Side-chain changes in an antibody Fv against a DUF2141 protein

The target was a DUF2141 domain-containing protein from Sphingomonadaceae, possibly a single domain of it. All structures and outcomes here were computed, and none has been checked by experiment.

Target sequence: MAVRITGFRSRAGQVRVRLFGGSPSTYFDKRQALVRIERPVPNTGTVTICIVAPKPGIYAVDVRHDENGNGKTDRSDGGGASGNPRISLMDMLFSRKPKPGAVQFTVRTGQTVVPVTVMYLSGGSFRPAAAD

Starting design: VH: QVQLVQSGAEVKKPGSSVKVSCRASGGTIRSYLVSWVRQAPGQGLEWMGGIIPLFGFAHYAQKFQGRVTITADASTSTAYMELSSLRSEDTAVYYCARANIDYDDNWLPRNLAFAYWGQGTLVTVSS VL: AIRMTQSPSSVSASVGDRVTITCRASQSIGTKLAWYQQKPGKAPKLLIYSASTLQSGVPSRFSGSGSGTDFTLTISSLQPEDFATYYCQQSYGSPMTFGPGTKVDIK

The two are predicted to dock like this:
């Protein structure tokens, strides 16, 4: 599958992609990721991270933009997930994951493209940096 | 192991303000929710609000909106709660508590609870 | 705000007894429920989070169950150090709210 990532507000730092499968209870838990890839954000062009899923099935993906490259989450970092769910600071404060159906996608034989828009903290929620 | 140490007991007059500090040692508060919870004498527990210093975000229970200010200084690992326009019913023990979820590594948080508590600060409001 | 209730408000029990405390939320909170123990003059101590997950260092005689609106804390064999007040707490909605407490007394 190909994770096509858009919405970077800068090309600085690194992009991290994690693949989750099996039980939805494992989604977005670093210890349960099936695949973890971290690469410098390309200076130009489309950002696509290719992942080989172990088998056809149901998966979820998350993305982080570590803009300053320090390996730690900070306020300037961007994030996203398959299905492009809206996440508010209220959701973070009250430990609310998106429902599995909002983030899941099916991988079949052949190429699966998973679009993910990177979002940044703005006005009490994570939003795309580019004008909507 | 994280320990939360709060500032000492205070006696205040009605209409004044109080600011309670909560310093973490043996760990960080930067990427965790730090909340303030109070307990009036012989009563239950009441959540007032919290802050995630990493995001610079404070959220308040509606009951306290406009009277409470919660801040943090990540460089000193210290959180603060300031309650203004004090009344006699604000007499309580004020606790700080840190959540068990590290937001630094989790872009999408999970269930949370408060595994670490300060010793409490008695604030007495009397004329 | 999500109202939390607890039953019973108090219980007298002997060492070795099985004690069951219930907690009810005014709306579904999924599994976003924690249980705390509090002794006089002390801060609350976390026992259970996510409705049923035992906090590290808490004895296995404590267990939690439930989801949605109805939750239970069970102490399978009461020990002398378990005489305290127990609170449930929801973390689903703002404000986070606690139950009124259940006092477990010796007798």
């Amino acid at each position: 599958m190909a994770v096509r990532i858009t919405g970077f507000r800068s090309r600085a730092g690194q992009v991290r992609v994690r693949l989750f499968g099996g039980s939805p209870s494992t989604y977005f838990d670093k210890r349960q990721a099936l695949v973890r890839i971290e690469r410098p954000v390309p200076n130009t062009g489309t950002v696509t991270i290719c992942i080989v899923a172990p088998k056809p099935g149901i998966y979820a993906v998350d993305v982080r933009h570590d803009e300053n490259g320090n390996g730690k989450t900070d306020r300037s970092d961007g994030g996203g997930a398959s299905g492009n769910p809206r996440i508010s600071l209220m959701d973070m404060l009250f430990s609310r994951k998106p429902k599995p159906g909002a983030v899941q996608f099916t991988v079949r034989t052949g190429q699966t493209v998973v679009p993910v828009t990177v979002m940044y903290l703005s006005g009490g929620s994570f939003r795309p940096a580019a004008a909507d | 192991q994280v320990q939360l140490v709060q500032s000492g007991a205070e006696v205040k007059k009605p209409g004044s303000s109080v600011k309670v500090s909560c310093r973490a040692s043996g760990g960080t508060i930067r990427s965790y929710l730090v909340s303030w919870v109070r307990q009036a004498p012989g009563q239950g527990l009441e959540w007032m609000g919290g802050i995630i210093p990493l995001f610079g975000f404070a959220h308040y229970a509606q009951k306290f909106q406009g009277r409470v200010t919660i801040t943090a200084d990540a460089s000193t690992s210290t959180a603060y709660m300031e309650l203004s326009s004090l009344r006699s019913e604000d007499t309580a023990v004020y606790y700080c508590a840190r959540a068990n979820i590290d937001y630094d590594d989790n872009w999408l948080p999970r269930n949370l609870a408060f595994a670490y508590w300060g010793q409490g600060t008695l604030v007495t409001v009397s004329s | 705000a999500i109202r939390m209730t607890q039953s019973p408000s108090s219980v007298s029990a002997s060492v070795g007894d099985r004690v069951t405390i219930t907690c009810r939320a005014s709306q579904s909170i999924g599994t976003k429920l924690a249980w705390y123990q509090q002794k006089p003059g002390k801060a609350p101590k976390l026992l259970i989070y996510s409705a049923s997950t035992l906090q590290s260092g808490v004895p296995s005689r404590f267990s939690g169950s439930g989801s949605g609106t109805d939750f239970t804390l069970t102490i399978s064999s009461l020990q002398p150090e378990d005489f305290a007040t127990y609170y449930c707490q929801q973390s689903y909605g703002s404000p986070m709210t606690f139950g009124p407490g259940t006092k477990v007394d010796i007798k």

The binder's heavy- and light-chain residues are marked HC and LC and numbered sequentially along each chain. Unmarked residues belong to the target.

The starting design lay across a short hydrophobic target helix, L89 to F94. HC L33 of CDR-H1 and HC I52, HC F55, HC F57 and HC H59 of CDR-H2 covered it, while LC S94 and LC M96 met F94. The long CDR-H3 reached from the loop around T73 to the one containing F28 and K30, and the light chain hydrogen-bonded to S95 and R96. Each trial was made on, and compared with, the best design so far, called the incumbent.

1. Predicted binding after HC P109->M moved downward. The CDR-H3 proline had rested against M92 and S95, at the end of the helix. The variant could not be placed reliably, so its contacts were unknown. Proline restricts the backbone, and a flexible methionine may have loosened the loop. The starting design remained the incumbent.

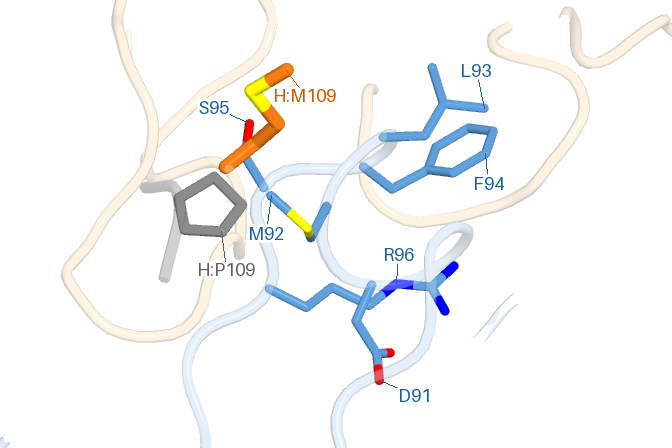
HC P109->M near target M92 and S95, with the old side chain gray, the new one orange and target residues blue. In every panel, a dashed line is a polar contact in that particular model; the discussion ignores those that don't recur across predictions.

2. The combination of HC L54->A, HC F55->A and LC Y92->A was predicted to impair binding and was dropped. In CDR-H2, the leucine had lain against T73 and D74, and the phenylalanine against M92 and L121. The CDR-L3 tyrosine had bonded to R96 through its backbone. No dependable pose emerged. Lost nonpolar surface was a plausible cause, but no single change could be blamed.

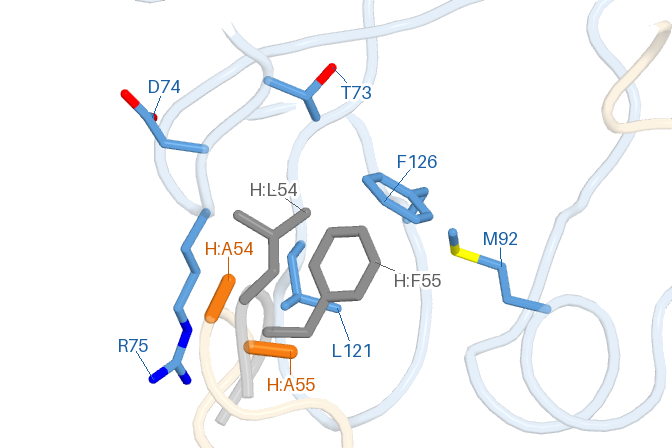
HC L54->A and HC F55->A, overlaid on the earlier pose beside target T73, D74, M92 and L121.

3. With HC F55->E, predicted affinity fell far below the incumbent's, and the change was discarded. The model found no convincing placement for the variant. The ring's partners, M92 and L121, were both hydrophobic and would probably offer a carboxylate nothing in return for the water it had to shed.

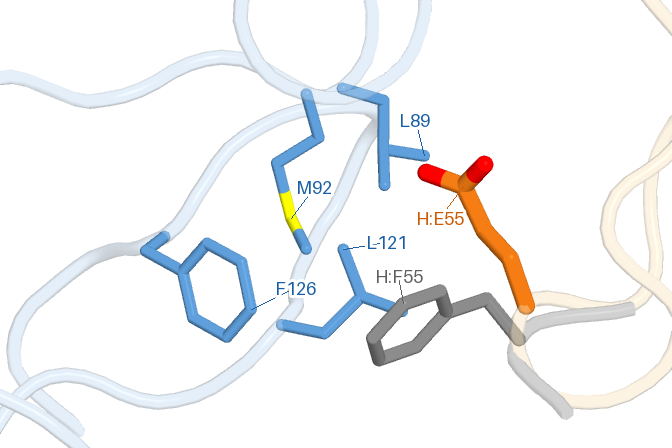
HC F55->E, overlaid on the earlier pose among target L89, M92, L121 and F126.

4. HC W107->F sharply reduced predicted binding and was rejected. This CDR-H3 tryptophan had covered G79, G80, I87 and F126, whereas the variant's pose was uncertain. Glycines leave the backbone exposed to a broad, flat ring, and a phenyl group was perhaps too small to span the patch.

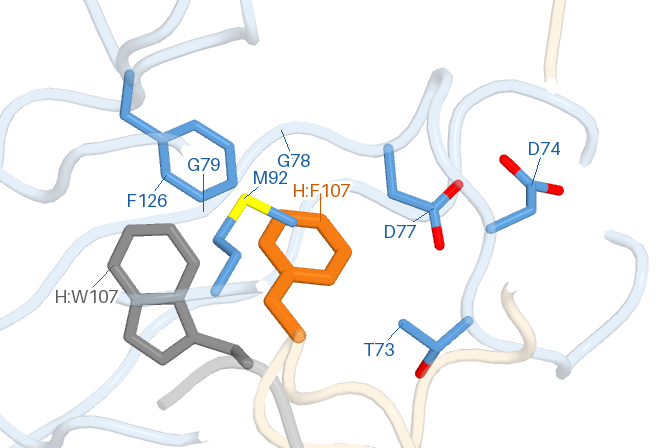
HC W107->F with target T73, D74, G79, M92 and F126.

5. After HC W107->N, modelled binding moved down, and the incumbent stayed. Again there was no trustworthy pose. A small polar amide could hardly replace the indole over the glycines, I87 and F126. Both substitutions suggested a need for tryptophan's size, although the contacts did not explain why asparagine cost less than phenylalanine.

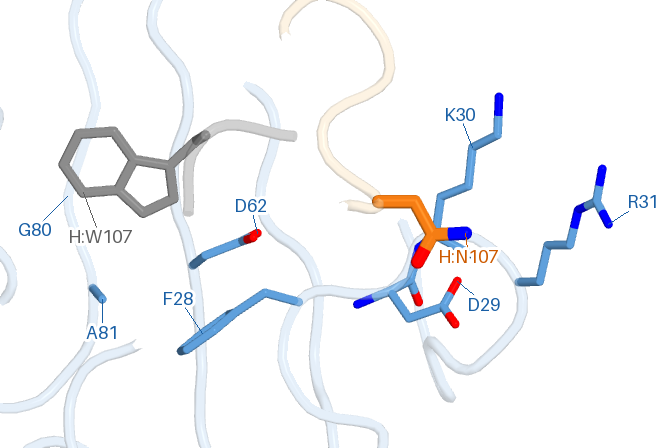
HC W107->N, overlaid on the earlier pose near target F28, D62, G80 and A81.

6. For HC D104->Q, HC L108->F and LC G93->S together, the model returned greatly improved binding. In CDR-H3, the aspartate had hydrogen-bonded to T73, which the glutamine only brushed. The phenylalanine kept the leucine's partners F28, I87 and P98, and added D91, M92, S95, R96 and K97. The CDR-L3 serine, like the glycine, only grazed F94 and R96. The larger ring may have filled its site better, but the credit could not be divided. All three changes entered the new incumbent.

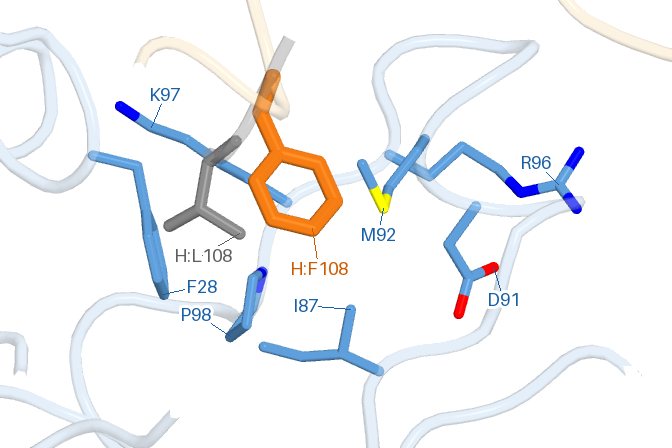
HC L108->F among target F28, I87, M92, K97 and P98, with the old binder overlaid on the new pose.

7. LC Y92->D neither raised nor lowered predicted affinity appreciably, and was not kept. The tyrosine by now made only glancing contact with F94 and R96. The aspartate bonded to R96 through its backbone, and LC S93 also gained a bond to R96. Backbone bonding requires no particular side chain, which may explain the tolerance.

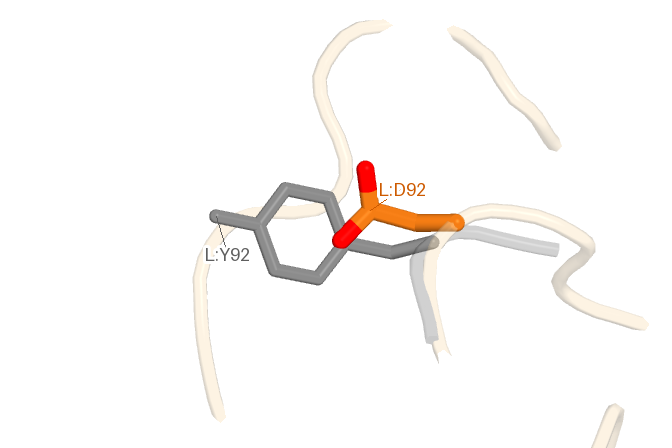
LC Y92->D, with no target residue close enough to be drawn.

8. HC L112->K boosted predicted binding and was carried forward. The CDR-H3 leucine had scarcely reached L93, and the lysine held no steady target contact. Elsewhere, HC Q104 gained contact with K72 and a hydrogen bond to T73, and the HC D105 backbone also bonded to T73. The benefit may have been indirect, with a solvent-friendly side chain letting the loop settle differently.

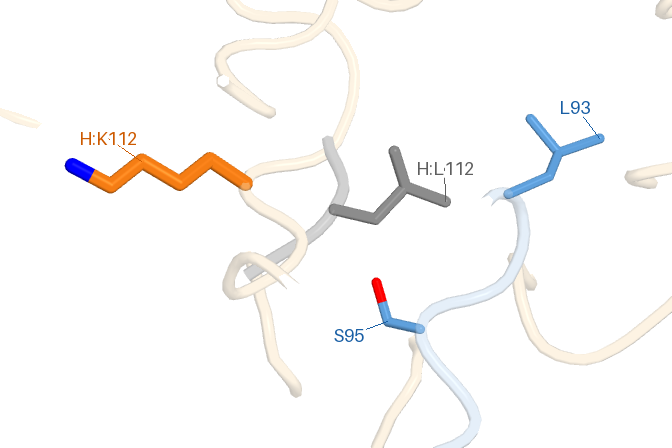
HC L112->K near target L93 and S95.

9. Per the model, binding after HC N106->D declined, so the asparagine stayed. Both versions of this CDR-H3 residue touched K30 and bonded to its backbone, but the aspartate also put a negative charge near D29. HC R110 came close to R31 as well. With the shape nearly unchanged, repulsion between like charges was the likely cost.

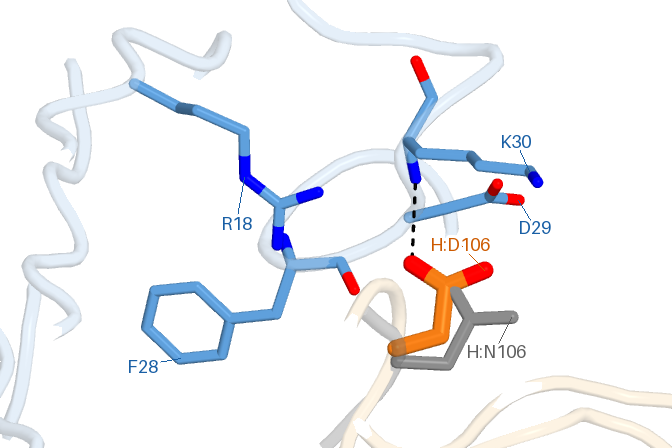
HC N106->D beside target F28, D29 and K30.

10. The prediction for HC F55->L was severely impaired binding, and the change was set aside. Leucine touched L89 and M92 just as phenylalanine had, so the contacts did not explain the loss. Taken with trial 3, the result suggested that the site wanted the ring's size and flat shape as well as its hydrophobicity.

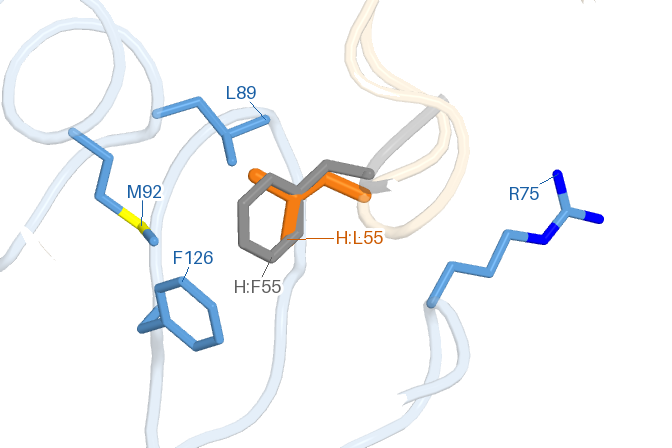
HC F55->L among target R75, L89, M92 and F126.

11. With HC Y103->Q, computed affinity was raised, and the variant became the incumbent. The CDR-H3 tyrosine had leaned on M92 and bonded to its backbone, whereas glutamine only skimmed T73 and M92. HC D105 gained a salt bridge to R18. HC Q104 gave up K72 and its earlier bonds to T73 for contact with K30 and a bond from its own backbone to T73. Removing the ring apparently let the neighbours rearrange to advantage.

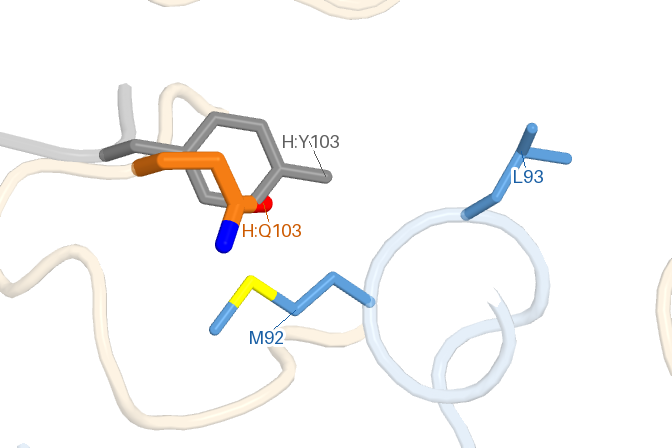
HC Y103->Q near target M92 and L93.

12. Made on this new incumbent, HC N106->D reduced predicted binding steeply and was rejected. The asparagine had by then bonded to the D74 backbone and lain against D77 and F126. The aspartate lost these contacts and again sat near D29, while HC F55 lost R75 and L121. A new salt bridge from HC D105 to R64 did not compensate. In both settings, nearby target carboxylates seemed to disfavor an acid.

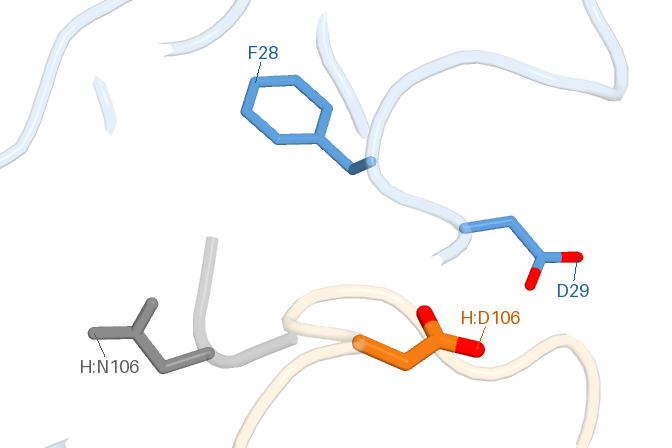
HC N106->D near target F28 and D29, with the old binder overlaid on the new pose.

13. Modelled binding after HC L33->P, HC N106->G and LC S94->T moved downward, and none was retained. The CDR-H1 proline only grazed M92 and L93, where leucine had sat firmly on L93. Glycine lost the asparagine's hold on D74, D77 and F126, and HC D105 lost a salt bridge to R16. The CDR-L3 threonine kept F94 and added M90. The losses presumably outweighed the gains, though their shares were unknown.

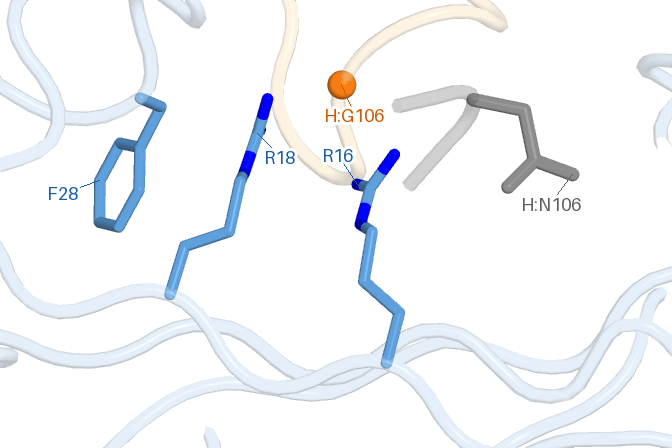
HC N106->G near target R16, R18 and F28, with the old binder overlaid on the new pose.

14. For HC H59->Y, HC D105->L and LC S94->R, the model gave heavily impaired binding, and the incumbent stood. Tyrosine kept the histidine's contact with M90 but exchanged F94 for L89 and L93, while HC F57 lost M90 and L93. Arginine kept the serine's F94 and added M90. Leucine touched K30, giving up the aspartate's salt bridges to R16 and R18. Those lost charge pairs were a plausible cause, but crowding along the helix could also have contributed.

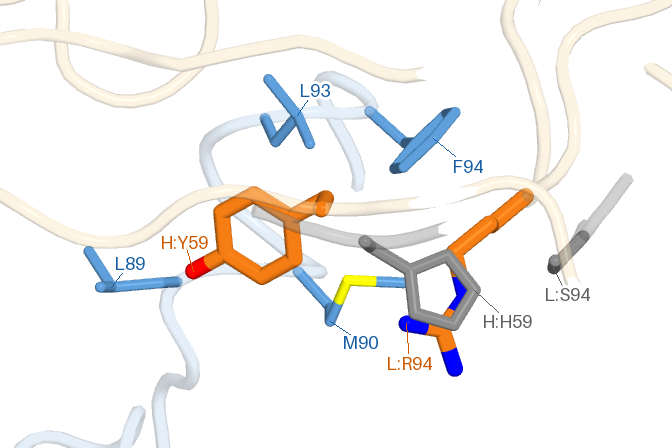
HC H59->Y and LC S94->R against target L89, M90, L93 and F94.

15. HC G56->D left predicted affinity about level and was not adopted. At this CDR-H2 position, both residues made only marginal contact with R75. No salt bridge formed, so a nearby opposite charge was evidently not enough to help.

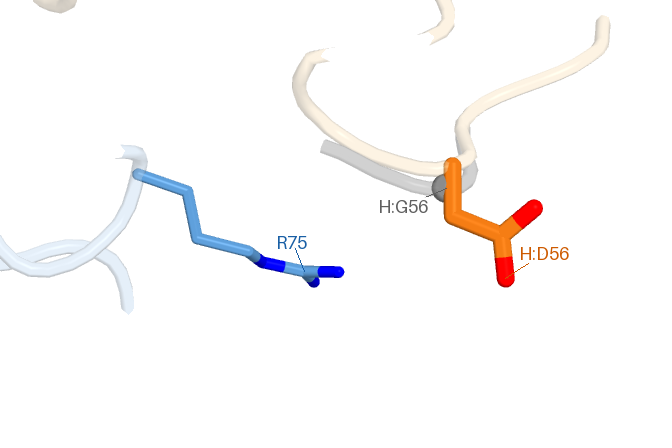
HC G56->D near target R75.

16. HC Q104->D, a return to the starting residue, greatly reduced predicted binding and was discarded. Aspartate kept the backbone bond to T73 but lost the glutamine's contact with K30. The pose shifted, HC R30 lost its bond to T73, and HC L54 left T73 and D74. The longer, neutral side chain appeared to steady this arrangement, though that did not establish its share of the gain in trial 6.

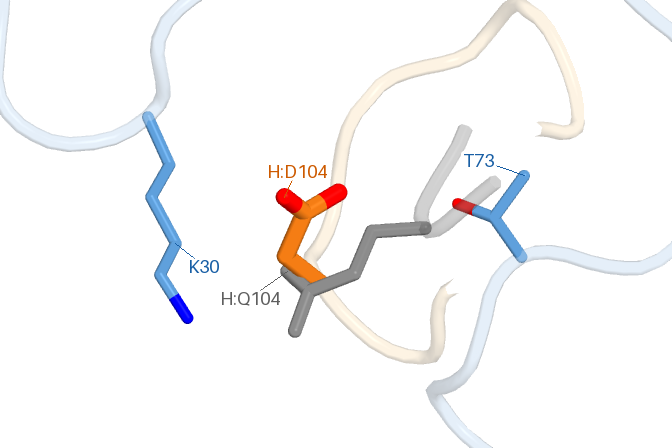
HC Q104->D with target K30 and T73.

The best design was the incumbent from trial 11, carrying HC Y103->Q, HC D104->Q, HC L108->F, HC L112->K and LC G93->S. It was predicted to bind far better than the start, with a confidently modelled interface.

Final design: VH: QVQLVQSGAEVKKPGSSVKVSCRASGGTIRSYLVSWVRQAPGQGLEWMGGIIPLFGFAHYAQKFQGRVTITADASTSTAYMELSSLRSEDTAVYYCARANIDQQDNWFPRNKAFAYWGQGTLVTVSS VL: AIRMTQSPSSVSASVGDRVTITCRASQSIGTKLAWYQQKPGKAPKLLIYSASTLQSGVPSRFSGSGSGTDFTLTISSLQPEDFATYYCQQSYSSPMTFGPGTKVDIK

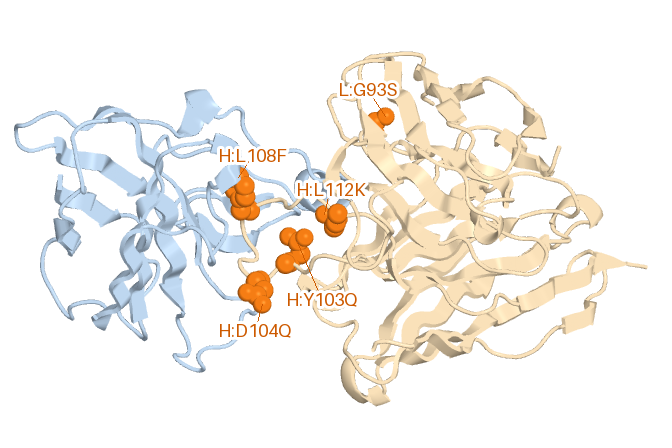
The final complex, with the target pale blue, the binder pale orange and the side chains that differ from the start as orange spheres.

The predictions favored a largely nonpolar cover for the L89 to F94 helix, with aromatic side chains at key points. HC F55 sat against L89, M92 and L121, and HC W107 over G79 to A81, I87 and F126. Neither tolerated the smaller replacements tried. Proline was preferred to methionine at HC 109. HC F108, against F28, K97 and P98, belonged to the best design but was never tested alone.

At the polar edge, the predictions favored neutral amides at HC 104 and HC 106, beside T73 and D74. The acid at HC 105 paired with R16 and R18, although its contribution was not isolated. Glutamine at HC 103 and lysine at HC 112 outperformed more hydrophobic residues, the lysine finally bonding to M92 and S95. Acids were tolerated at the peripheral HC 56 and LC 92, but were best avoided at HC 55, HC 104 and HC 106.